The target is a sensory transduction regulator from the TACK group, possibly a single domain of it.

Target sequence: MGLDEVEEILEEEGIDYRRVERAVITSFREGEVSYMLVILSDEEMTFIVGKTEPPLLADEELAKELLEENFKMNFASYQLGEDGEVLVTSFVRNKCIKQSFRRNFYATLSFLRKLGERIAS

Starting nanobody binder, numbered sequentially along the chain: EVQLQESGGGLVQAGGSLRLSCAASGSISSFAAMGWYRQAPGKQREVVAVIYINGYISYVDSVKGRFTISRDNAKNTVYLQMNSLKPEDTAVYYCNVVDLSRGGTEEWGKGTLVTVSS

This is the structural model for those sequences.
Amino acid sequence: MGLDEVEEILEEEGIDYRRVERAVITSFREGEVSYMLVILSDEEMTFIVGKTEPPLLADEELAKELLEENFKMNFASYQLGEDGEVLVTSFVRNKCIKQSFRRNFYATLSFLRKLGERIAS
Amino acid sequence: EVQLQESGGGLVQAGGSLRLSCAASGSISSFAAMGWYRQAPGKQREVVAVIYINGYISYVDSVKGRFTISRDNAKNTVYLQMNSLKPEDTAVYYCNVVDLSRGGTEEWGKGTLVTVSS
């Protein structure tokens, strides 16, 4: 249910994606950095998890900076994976996918691109 | 690629308990989701429980209050504690992951049989 609507939206946006049983996966290559977004759903919620390739690993200073940036962010947030990899995450309720998924998807991608600037510099 | 190995299945009387384990061949820190599915004879595979990378957990309604999913990152293992088992819980239980590494992949374990006798 949730992922079927996500696929419809990505098709309307002209975005190529791959579907596996539990996820929709898409990526964008921009120079030396790629951005991968994985979209997952249960019965109530749809989650967007984004990362860069190459991954960005946070030390304590970067982790503090990203935590401070979260107060200034809308519709997505930075999160650290267990090994210190910086992720961007977002979610919408399944009842709101048609109204909100595009906004949250592009917010996630926008913050990924900001991480990409750190990698490219 | 990640390999998954389930263990802990077996025969148990109704009302009993089992704990399933799913050991991953590598670090589970890159998994967007880990979960348990089950397939009873003659039925389609269904979701049982999922733990997401942000810590959110979901369960199918029929197991809420009886089953608990958890993870131990140091051991690269996810668990399913199954209490108050019913004959309807009889199925092959499969571990599944959605891995963020290497362009995003989905992996399935080989399954472990749980039989609940009345």
């Amino acid at each position: 249910m949730g992922l079927d609507e996500v696929e419809e939206i990505l098709e309307e946006e002209g975005i190529d994606y791959r579907r596996v049983e539990r996820a929709v996966i898409t990526s964008f290559r921009e120079g030396e950095v790629s951005y991968m977004l994985v979209i997952l759903s249960d019965e109530e919620m749809t989650f967007i998890v984004g990362k860069t390739e190459p991954p960005l690993l946070a030390d304590e200073e970067l982790a503090k900076e990203l935590l401070e940036e979260n107060f200034k962010m809308n519709f997505a947030s930075y999160q650290l994976g267990e090994d210190g990899e910086v992720l961007v995450t977002s979610f919408v309720r399944n009842k709101c996918i048609k109204q909100s998924f595009r906004r949250n998807f592009y917010a996630t991608l926008s913050f990924l691109r900001k991480l990409g600037e750190r990698i490219a510099s | 690629e990640v390999q998954l190995q389930e263990s802990g299945g077996g025969l148990v009387q109704a009302g009993g308990s089992l704990r399933l384990s799913c050991a991953a061949s590598g670090s589970i820190s890159s998994f967007a989701a880990m979960g348990w599915y089950r397939q009873a004879p003659g039925k389609q595979r269904e979701v049982v429980a999922v733990i997401y990378i942000n810590g959110y957990i979901s369960y199918v309604d029929s197991v809420k209050g009886r089953f608990t999913i958890s993870r131990d990152n140091a051991k690269n293992t996810v668990y399913l504690q199954m209490n108050s088992l019913k004959p309807e819980d009889t199925a092959v239980y499969y571990c599944n992951v959605v891995d963020l590494s290497r362009g995003g992949t989905e992996e399935w374990g080989k399954g472990t049989l749980v039989t609940v006798s009345s």

All structures and effects on binding described here are computed predictions, not measurements.

## Candidate 1

Q: What do S27K and G35Q, both in the binder's CDR1, do to the starting design?

A: The modelled interaction gets stronger, and this candidate becomes the incumbent. Binder G35 has no lasting contact, whereas Q35 lies against target R22 and hydrogen-bonds to it. K27 only grazes target D83, and binder Y52 gains a hydrogen bond to target D42. An amide reaching the arginine is a plausible source of the gain, but neither change is tested alone.

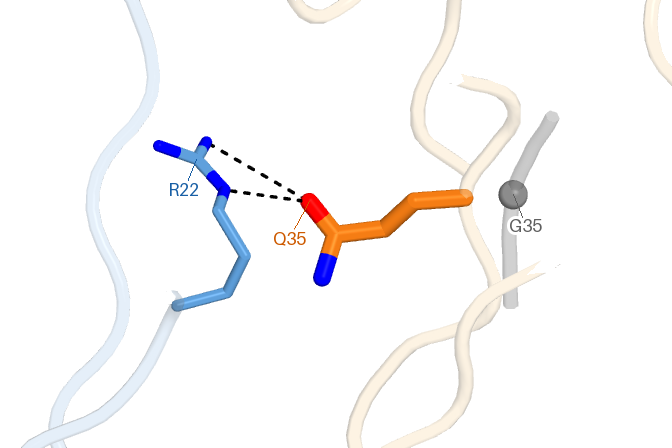
G35Q beside target R22, with the old side chain in gray, the new one in orange and the target in blue. The close-ups each come from a single predicted structure, whose polar contacts are dashed; the discussion ignores those that don't recur across predictions.

## Candidate 2

Q: How does the incumbent respond to Q35E in CDR1 and L100V in CDR3?

A: The candidate underperforms in silico by a wide margin. Binder E35 forms a salt bridge with target R22. L100 rests on the hydrophobic target strand residues M36, V38 and V49, while the shorter valine keeps only V38 and meets K51. The lost nonpolar contact may outweigh the new charge pair.

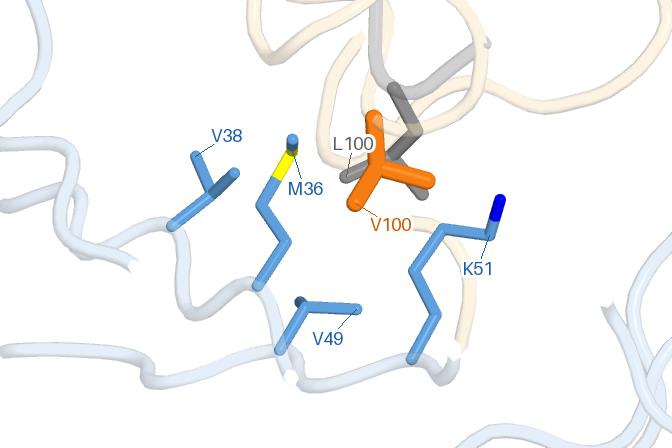
L100V with target M36, V38, V49 and K51.

## Candidate 3

Q: What happens with L100T and E106D, both in CDR3?

A: The pair is computed to be highly unfavorable. Of leucine's target partners, T100 retains only M36. Binder E106 hydrogen-bonds to the backbone of target E21 and R22; the shorter D106 loses those bonds and puts its negative charge near that of E21. Reduced reach could matter at both positions.

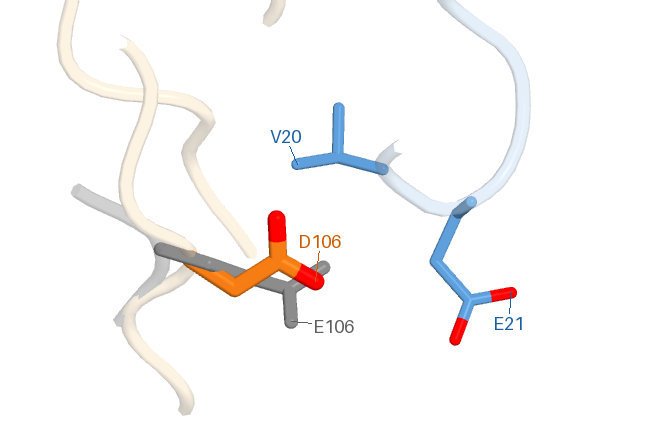
E106D near target V20 and E21, with the old binder laid onto the new pose.

## Candidate 4

Q: What follows from Y52F in CDR2 together with L100R?

A: The modelled interaction gets much weaker, and the binder cannot be placed reliably. In the incumbent, Y52 hydrogen-bonds to target D42 and leans on target F47. Phenylalanine lacks the hydroxyl, and arginine would bring charge into leucine's hydrophobic patch. Either could hurt, but there are no dependable new contacts to judge by.

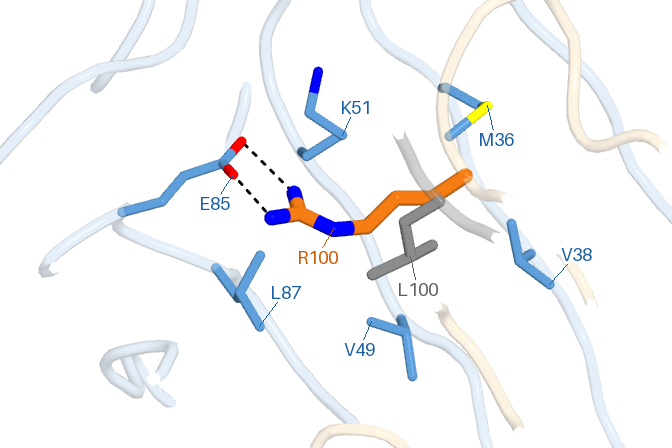
L100R with target M36, V38, V49, K51, E85 and L87.

## Candidate 5

Q: How do Y56F in CDR2 and E106Q fare?

A: They underperform badly in silico. Binder Y56 skims target D42 and M45, whereas F56 settles against F47. Q106 keeps target V20 but loses the backbone hydrogen bonds. The binder also shifts, so its framework residues Y37 and R45 let go of target R22 and E21, respectively. The new contacts apparently fail to repay these polar losses.

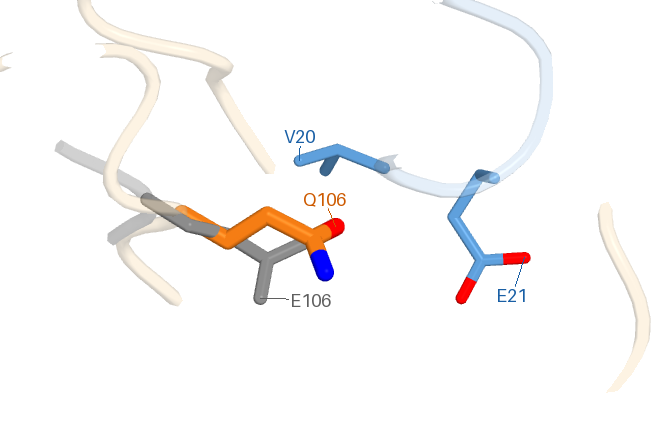
E106Q near target V20 and E21, with the old binder superimposed on the new pose.

## Candidate 6

Q: What is the effect of N96Q and E106L in CDR3?

A: The modelled interaction is essentially unchanged, so the incumbent stays. Binder position 96 loses a marginal contact with target R22. L106 still lies against target V20 and E21, without glutamate's backbone hydrogen bonds. Those bonds seem dispensable here, perhaps because leucine suits V20, or because new hydrogen bonds from binder S30 and I53 to target E85 and Q79 compensate.

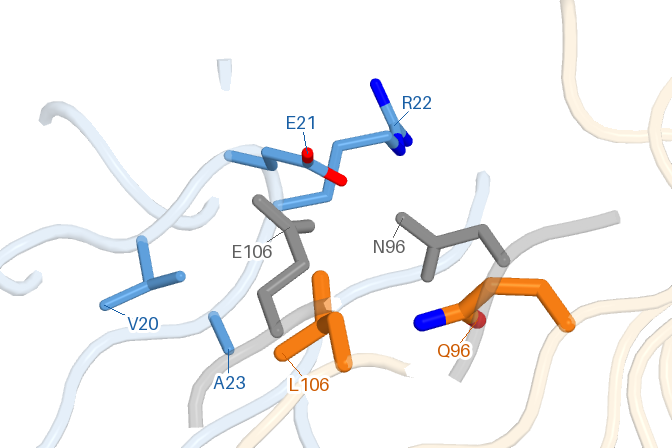
E106L and N96Q with target V20, E21, R22 and A23.

## Candidate 7

Q: What comes of pairing Y56G with L100S?

A: The result is computed to be strongly unfavorable. The binder adopts a different pose, with G56 making no lasting contact and S100 reaching only target M36. A small polar serine probably cannot cover the hydrophobic patch, though removing the ring at binder position 56 may contribute.

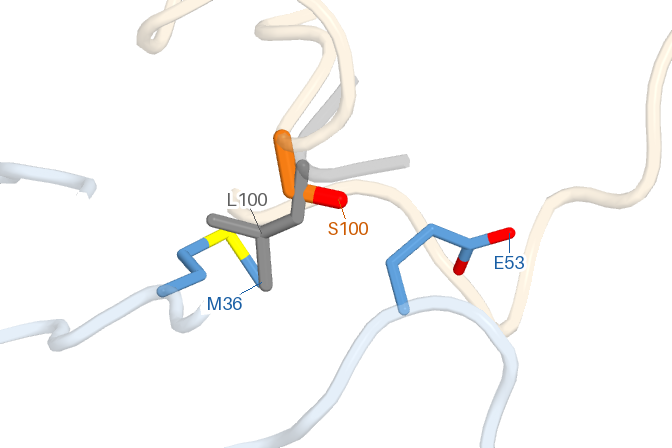
L100S with target M36 and E53, the old binder overlaid on the new pose.

## Candidate 8

Q: What do two CDR3 tryptophans, L100W and G104W, do?

A: The modelled interaction gets far weaker. In a different pose, binder W100 meets target I25, M36 and L37, leaving V38 and V49. W104 spreads over target R18, I25, T26 and S27, where glycine made only light contact with the target. The bulky rings may force the rearrangement, and their new contacts do not make up for what is lost.

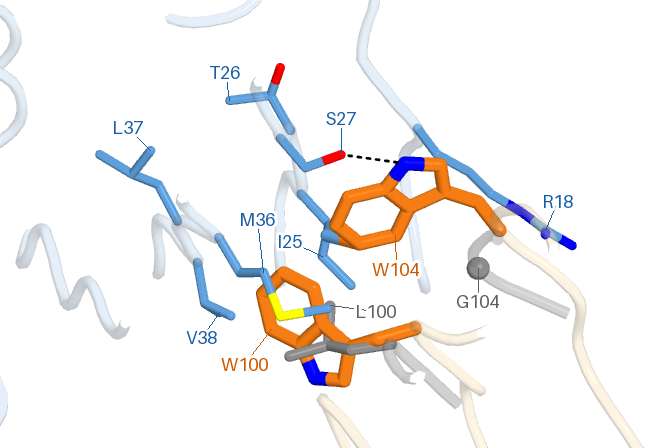
L100W and G104W near target R18, I25, S27 and M36, with the old binder laid onto the new pose.

## Candidate 9

Q: How do K27T and S29N in CDR1 compare with the incumbent?

A: They underperform heavily in silico. Binder T27 loses lysine's faint contact with target D83, and N29 brushes D83 where serine brushed both E82 and D83. Removing a positive charge near these acids might matter, but such slight contacts do not explain so large a drop.

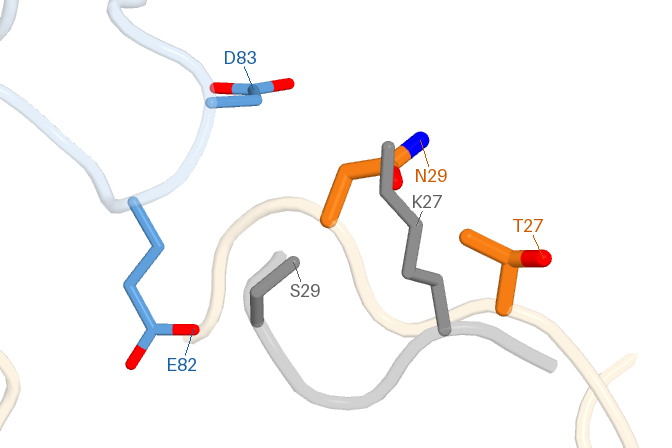
S29N and K27T with target E82 and D83.

## Candidate 10

Q: What about S58K in CDR2 with G103I in CDR3?

A: This combination is computed to be very unfavorable. Binder K58 gains a salt bridge to target E44 but gives up serine's hydrogen bond to D42. I103 loses the backbone hydrogen bond that glycine makes to target R18, possibly because a branched residue restricts the loop's shape.

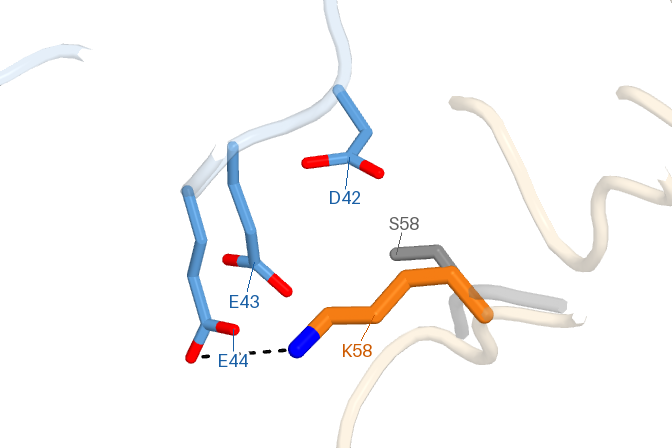
S58K with target D42, E43 and E44.

## Candidate 11

Q: Where does Y52E combined with E106L lead?

A: The candidate underperforms severely in silico, and no trustworthy pose emerges. Because E106L is tolerated in candidate 6, suspicion falls on Y52E. It removes the ring that meets target F47 and would put a negative charge beside target D42, where tyrosine offers a hydrogen bond.

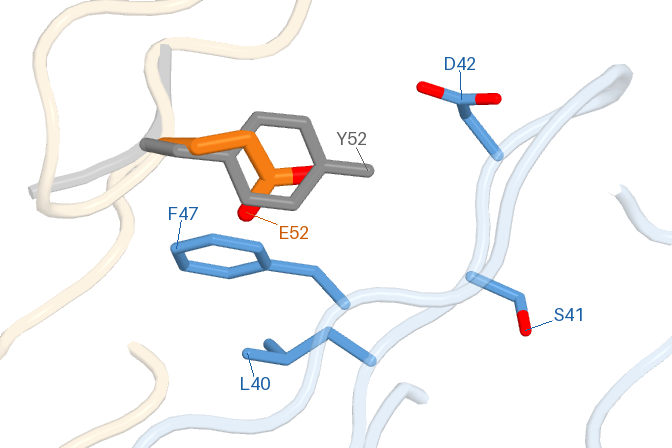
Y52E with target L40, S41, D42 and F47, the variant laid onto the earlier design's pose.

## Candidate 12

Q: How does the design fare with Y52N and G104Y?

A: The modelled interaction gets much weaker, and the binder's placement is uncertain. Asparagine can hydrogen-bond but lacks tyrosine's reach and aromatic surface. Together with the phenylalanine and glutamate variants, this suggests that binder Y52 needs both ring and hydroxyl, although the bulk of Y104 could also interfere.

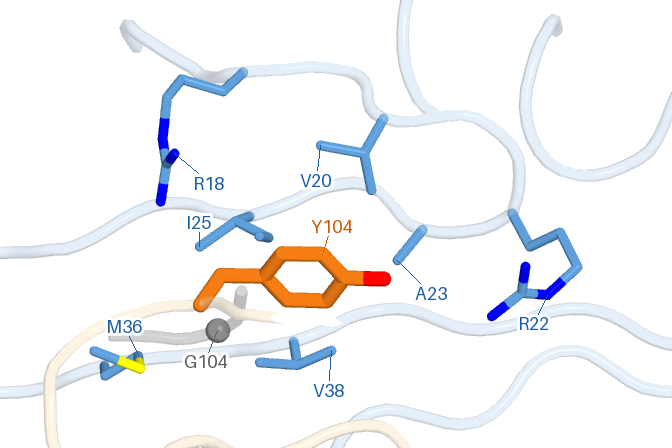
G104Y among target residues including R18, V20, I25 and M36.

## Candidate 13

Q: What results from Y56F and S58D, both in CDR2?

A: They are computed to be strongly unfavorable. Binder F56 meets target F47, while D58 leaves target D42 for a salt bridge with R22. As in candidate 5, which shares Y56F, the pose shifts and binder Y37 and R45 lose their partners. That repetition points toward Y56F without isolating it.

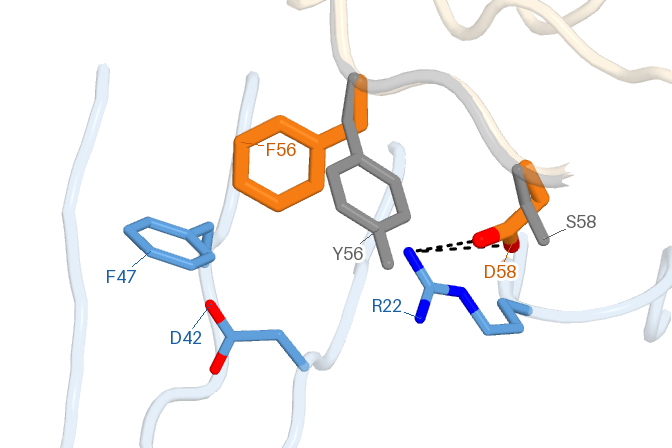
Y56F and S58D with target R22, D42 and F47, the old binder superimposed on the new pose.

## Candidate 14

Q: What do Q35Y and G104D do together?

A: The pair underperforms greatly in silico. Binder Y35 loses glutamine's hydrogen bond to target R22 and makes only glancing contacts. D104 forms a salt bridge with target R18, but neighboring binder G103 loses its backbone bond to that residue, and binder R45 parts from target E21. The new charge pair seems too little to offset these losses.

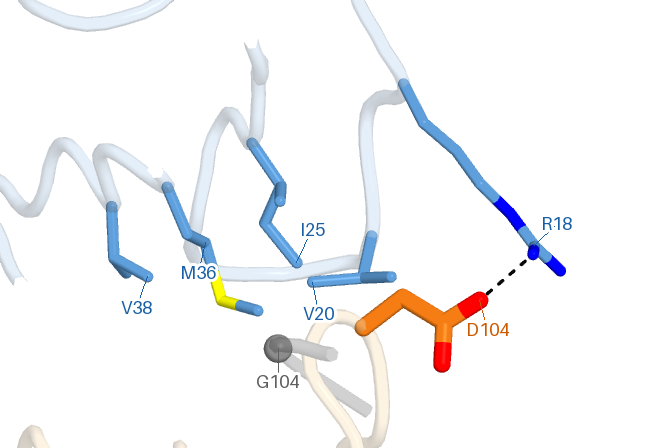
G104D with target R18, V20, I25, M36 and V38.

## Candidate 15

Q: What happens with A33Y in CDR1 and G104V?

A: The candidate outperforms the incumbent in silico, and both changes carry forward. Binder A33 hardly reaches target L40, whereas Y33 lies across V20, R22 and A23 and hydrogen-bonds to the backbone of E21 and R22. V104 sits against target R18 and I25, with a backbone hydrogen bond to R18.

The pose shifts, separating binder Y37 from target R22 and binder R45 from target E21. Both new residues combine close packing with hydrogen bonding, which may be why those losses are affordable this time.

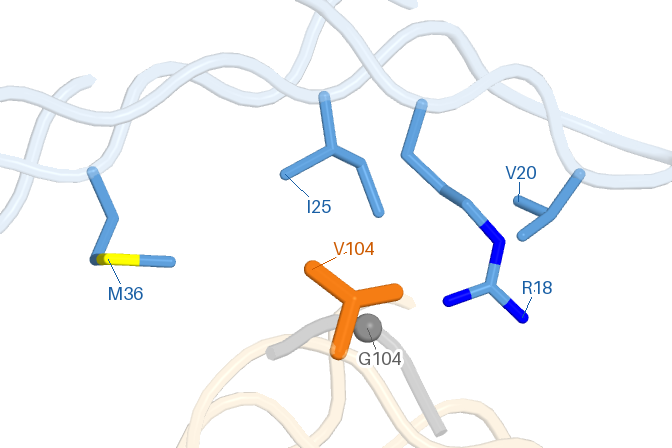
G104V with target R18, V20, I25 and M36, the old binder overlaid on the new pose.

## Candidate 16

Q: How does this incumbent respond to Q35G and Y56R?

A: The changes are computed to be favorable, and both are kept. Binder R56 turns a marginal contact with target D42 into a salt bridge and also rests on F47, a good match for a long side chain with a positive tip. Restoring G35 removes hydrogen bonds to target E21 and R22, but binder Y37 now lies against E21 and binder Y52 bonds to R22. With Y33 present, the glutamine may no longer be needed.

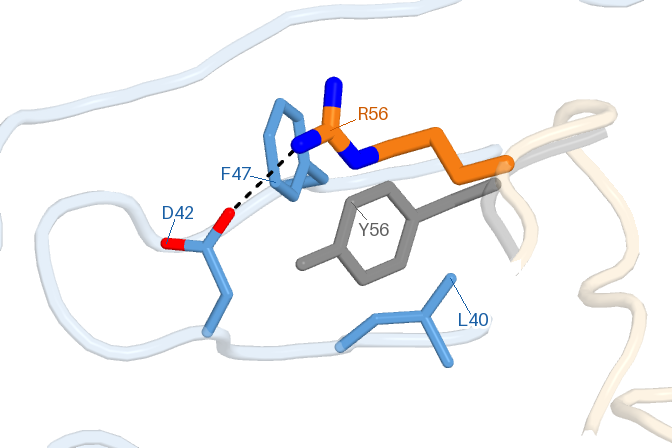
Y56R with target L40, D42 and F47.

## Candidate 17

Q: What is the effect of Y33S with V104E?

A: The modelled interaction gets far weaker. Binder S33 keeps none of tyrosine's contacts with the target segment from V20 to A23. E104 retains target I25 but loses R18, forming no salt bridge despite the opposite charges. This supports the value of the Y33 and V104 pair without separating their contributions.

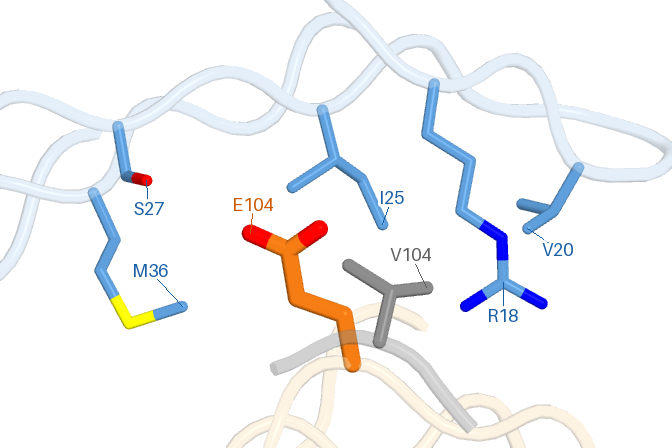
V104E with target R18, V20, I25, S27 and M36.

## Candidate 18

Q: How do L100V and V104F fare?

A: They underperform in silico. In the incumbent's pose, binder L100 covers target I25 and M36, and valine reaches only I25. F104 adds contact with target V20 but loses the backbone hydrogen bond to R18. Extra bulk at one position apparently does not replace leucine's reach or that bond.

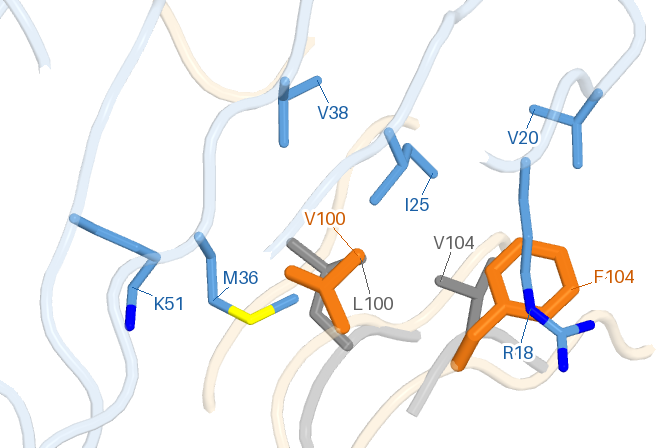
V104F and L100V among target residues including R18, V20, I25 and M36.

## Candidate 19

Q: What follows from S29V and S58G?

A: The pair is computed to be about neutral, and the incumbent stays. Binder position 29 just skims target E85 as either serine or valine, and G58 loses only a faint contact with target R22. Both positions appear peripheral in this pose.

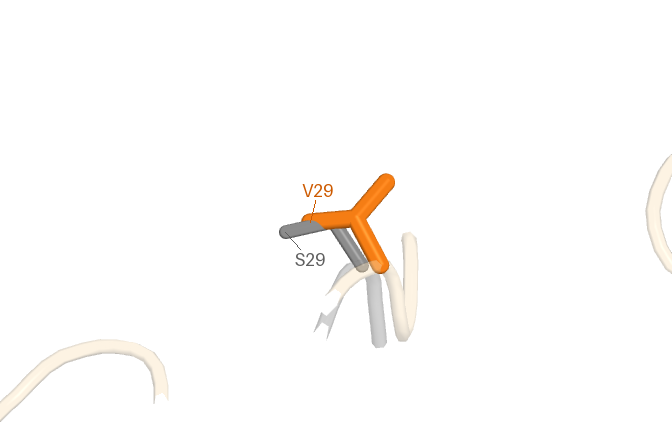
S29V, with no target residue close enough to be drawn.

## The resulting design

The best design overall is candidate 16, which far outperforms the start in silico and has a confidently predicted interface. It carries S27K, A33Y, Y56R and G104V, with position 35 back at glycine.

Final sequence: EVQLQESGGGLVQAGGSLRLSCAASGKISSFAYMGWYRQAPGKQREVVAVIYINGRISYVDSVKGRFTISRDNAKNTVYLQMNSLKPEDTAVYYCNVVDLSRGVTEEWGKGTLVTVSS

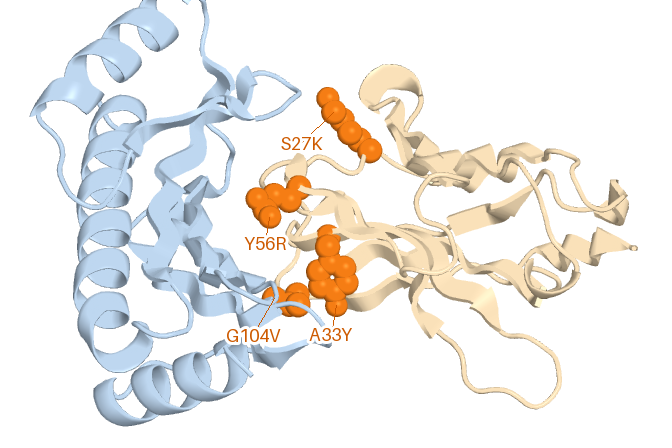
The whole final complex, with the target in pale blue, the binder in pale orange and the side chains that differ from the start as orange spheres.

## What this target wants

Because the changes come in pairs, preferences at single positions are inferences. The predictions favor tyrosine at binder position 33, where it covers target V20, R22 and A23 and bonds to the backbone. They also favor keeping Y52, which ends up against target L40 and hydrogen-bonded to R22. Medium-sized aliphatic residues suit the target's strands: binder L100 on I25 and M36, V104 on R18 and I25, and the unvaried I53 on V38 and V49.

Around this core, the modelled interface favors complementary polar residues. Binder R56 pairs with target D42, binder E106 with target R18 and binder R71 with target E82, while binder S30 hydrogen-bonds to target K51 and E53. Binder positions 29 and 58 look tolerant in the final pose.

The predictions argue against replacing binder Y52, making L100 shorter, charged or bulkier, shrinking Y33, and putting an acid or a large aromatic at position 104. They also give little reason to chase a salt bridge for its own sake, since several candidates gain one, lose existing packing or hydrogen bonds, and underperform in silico.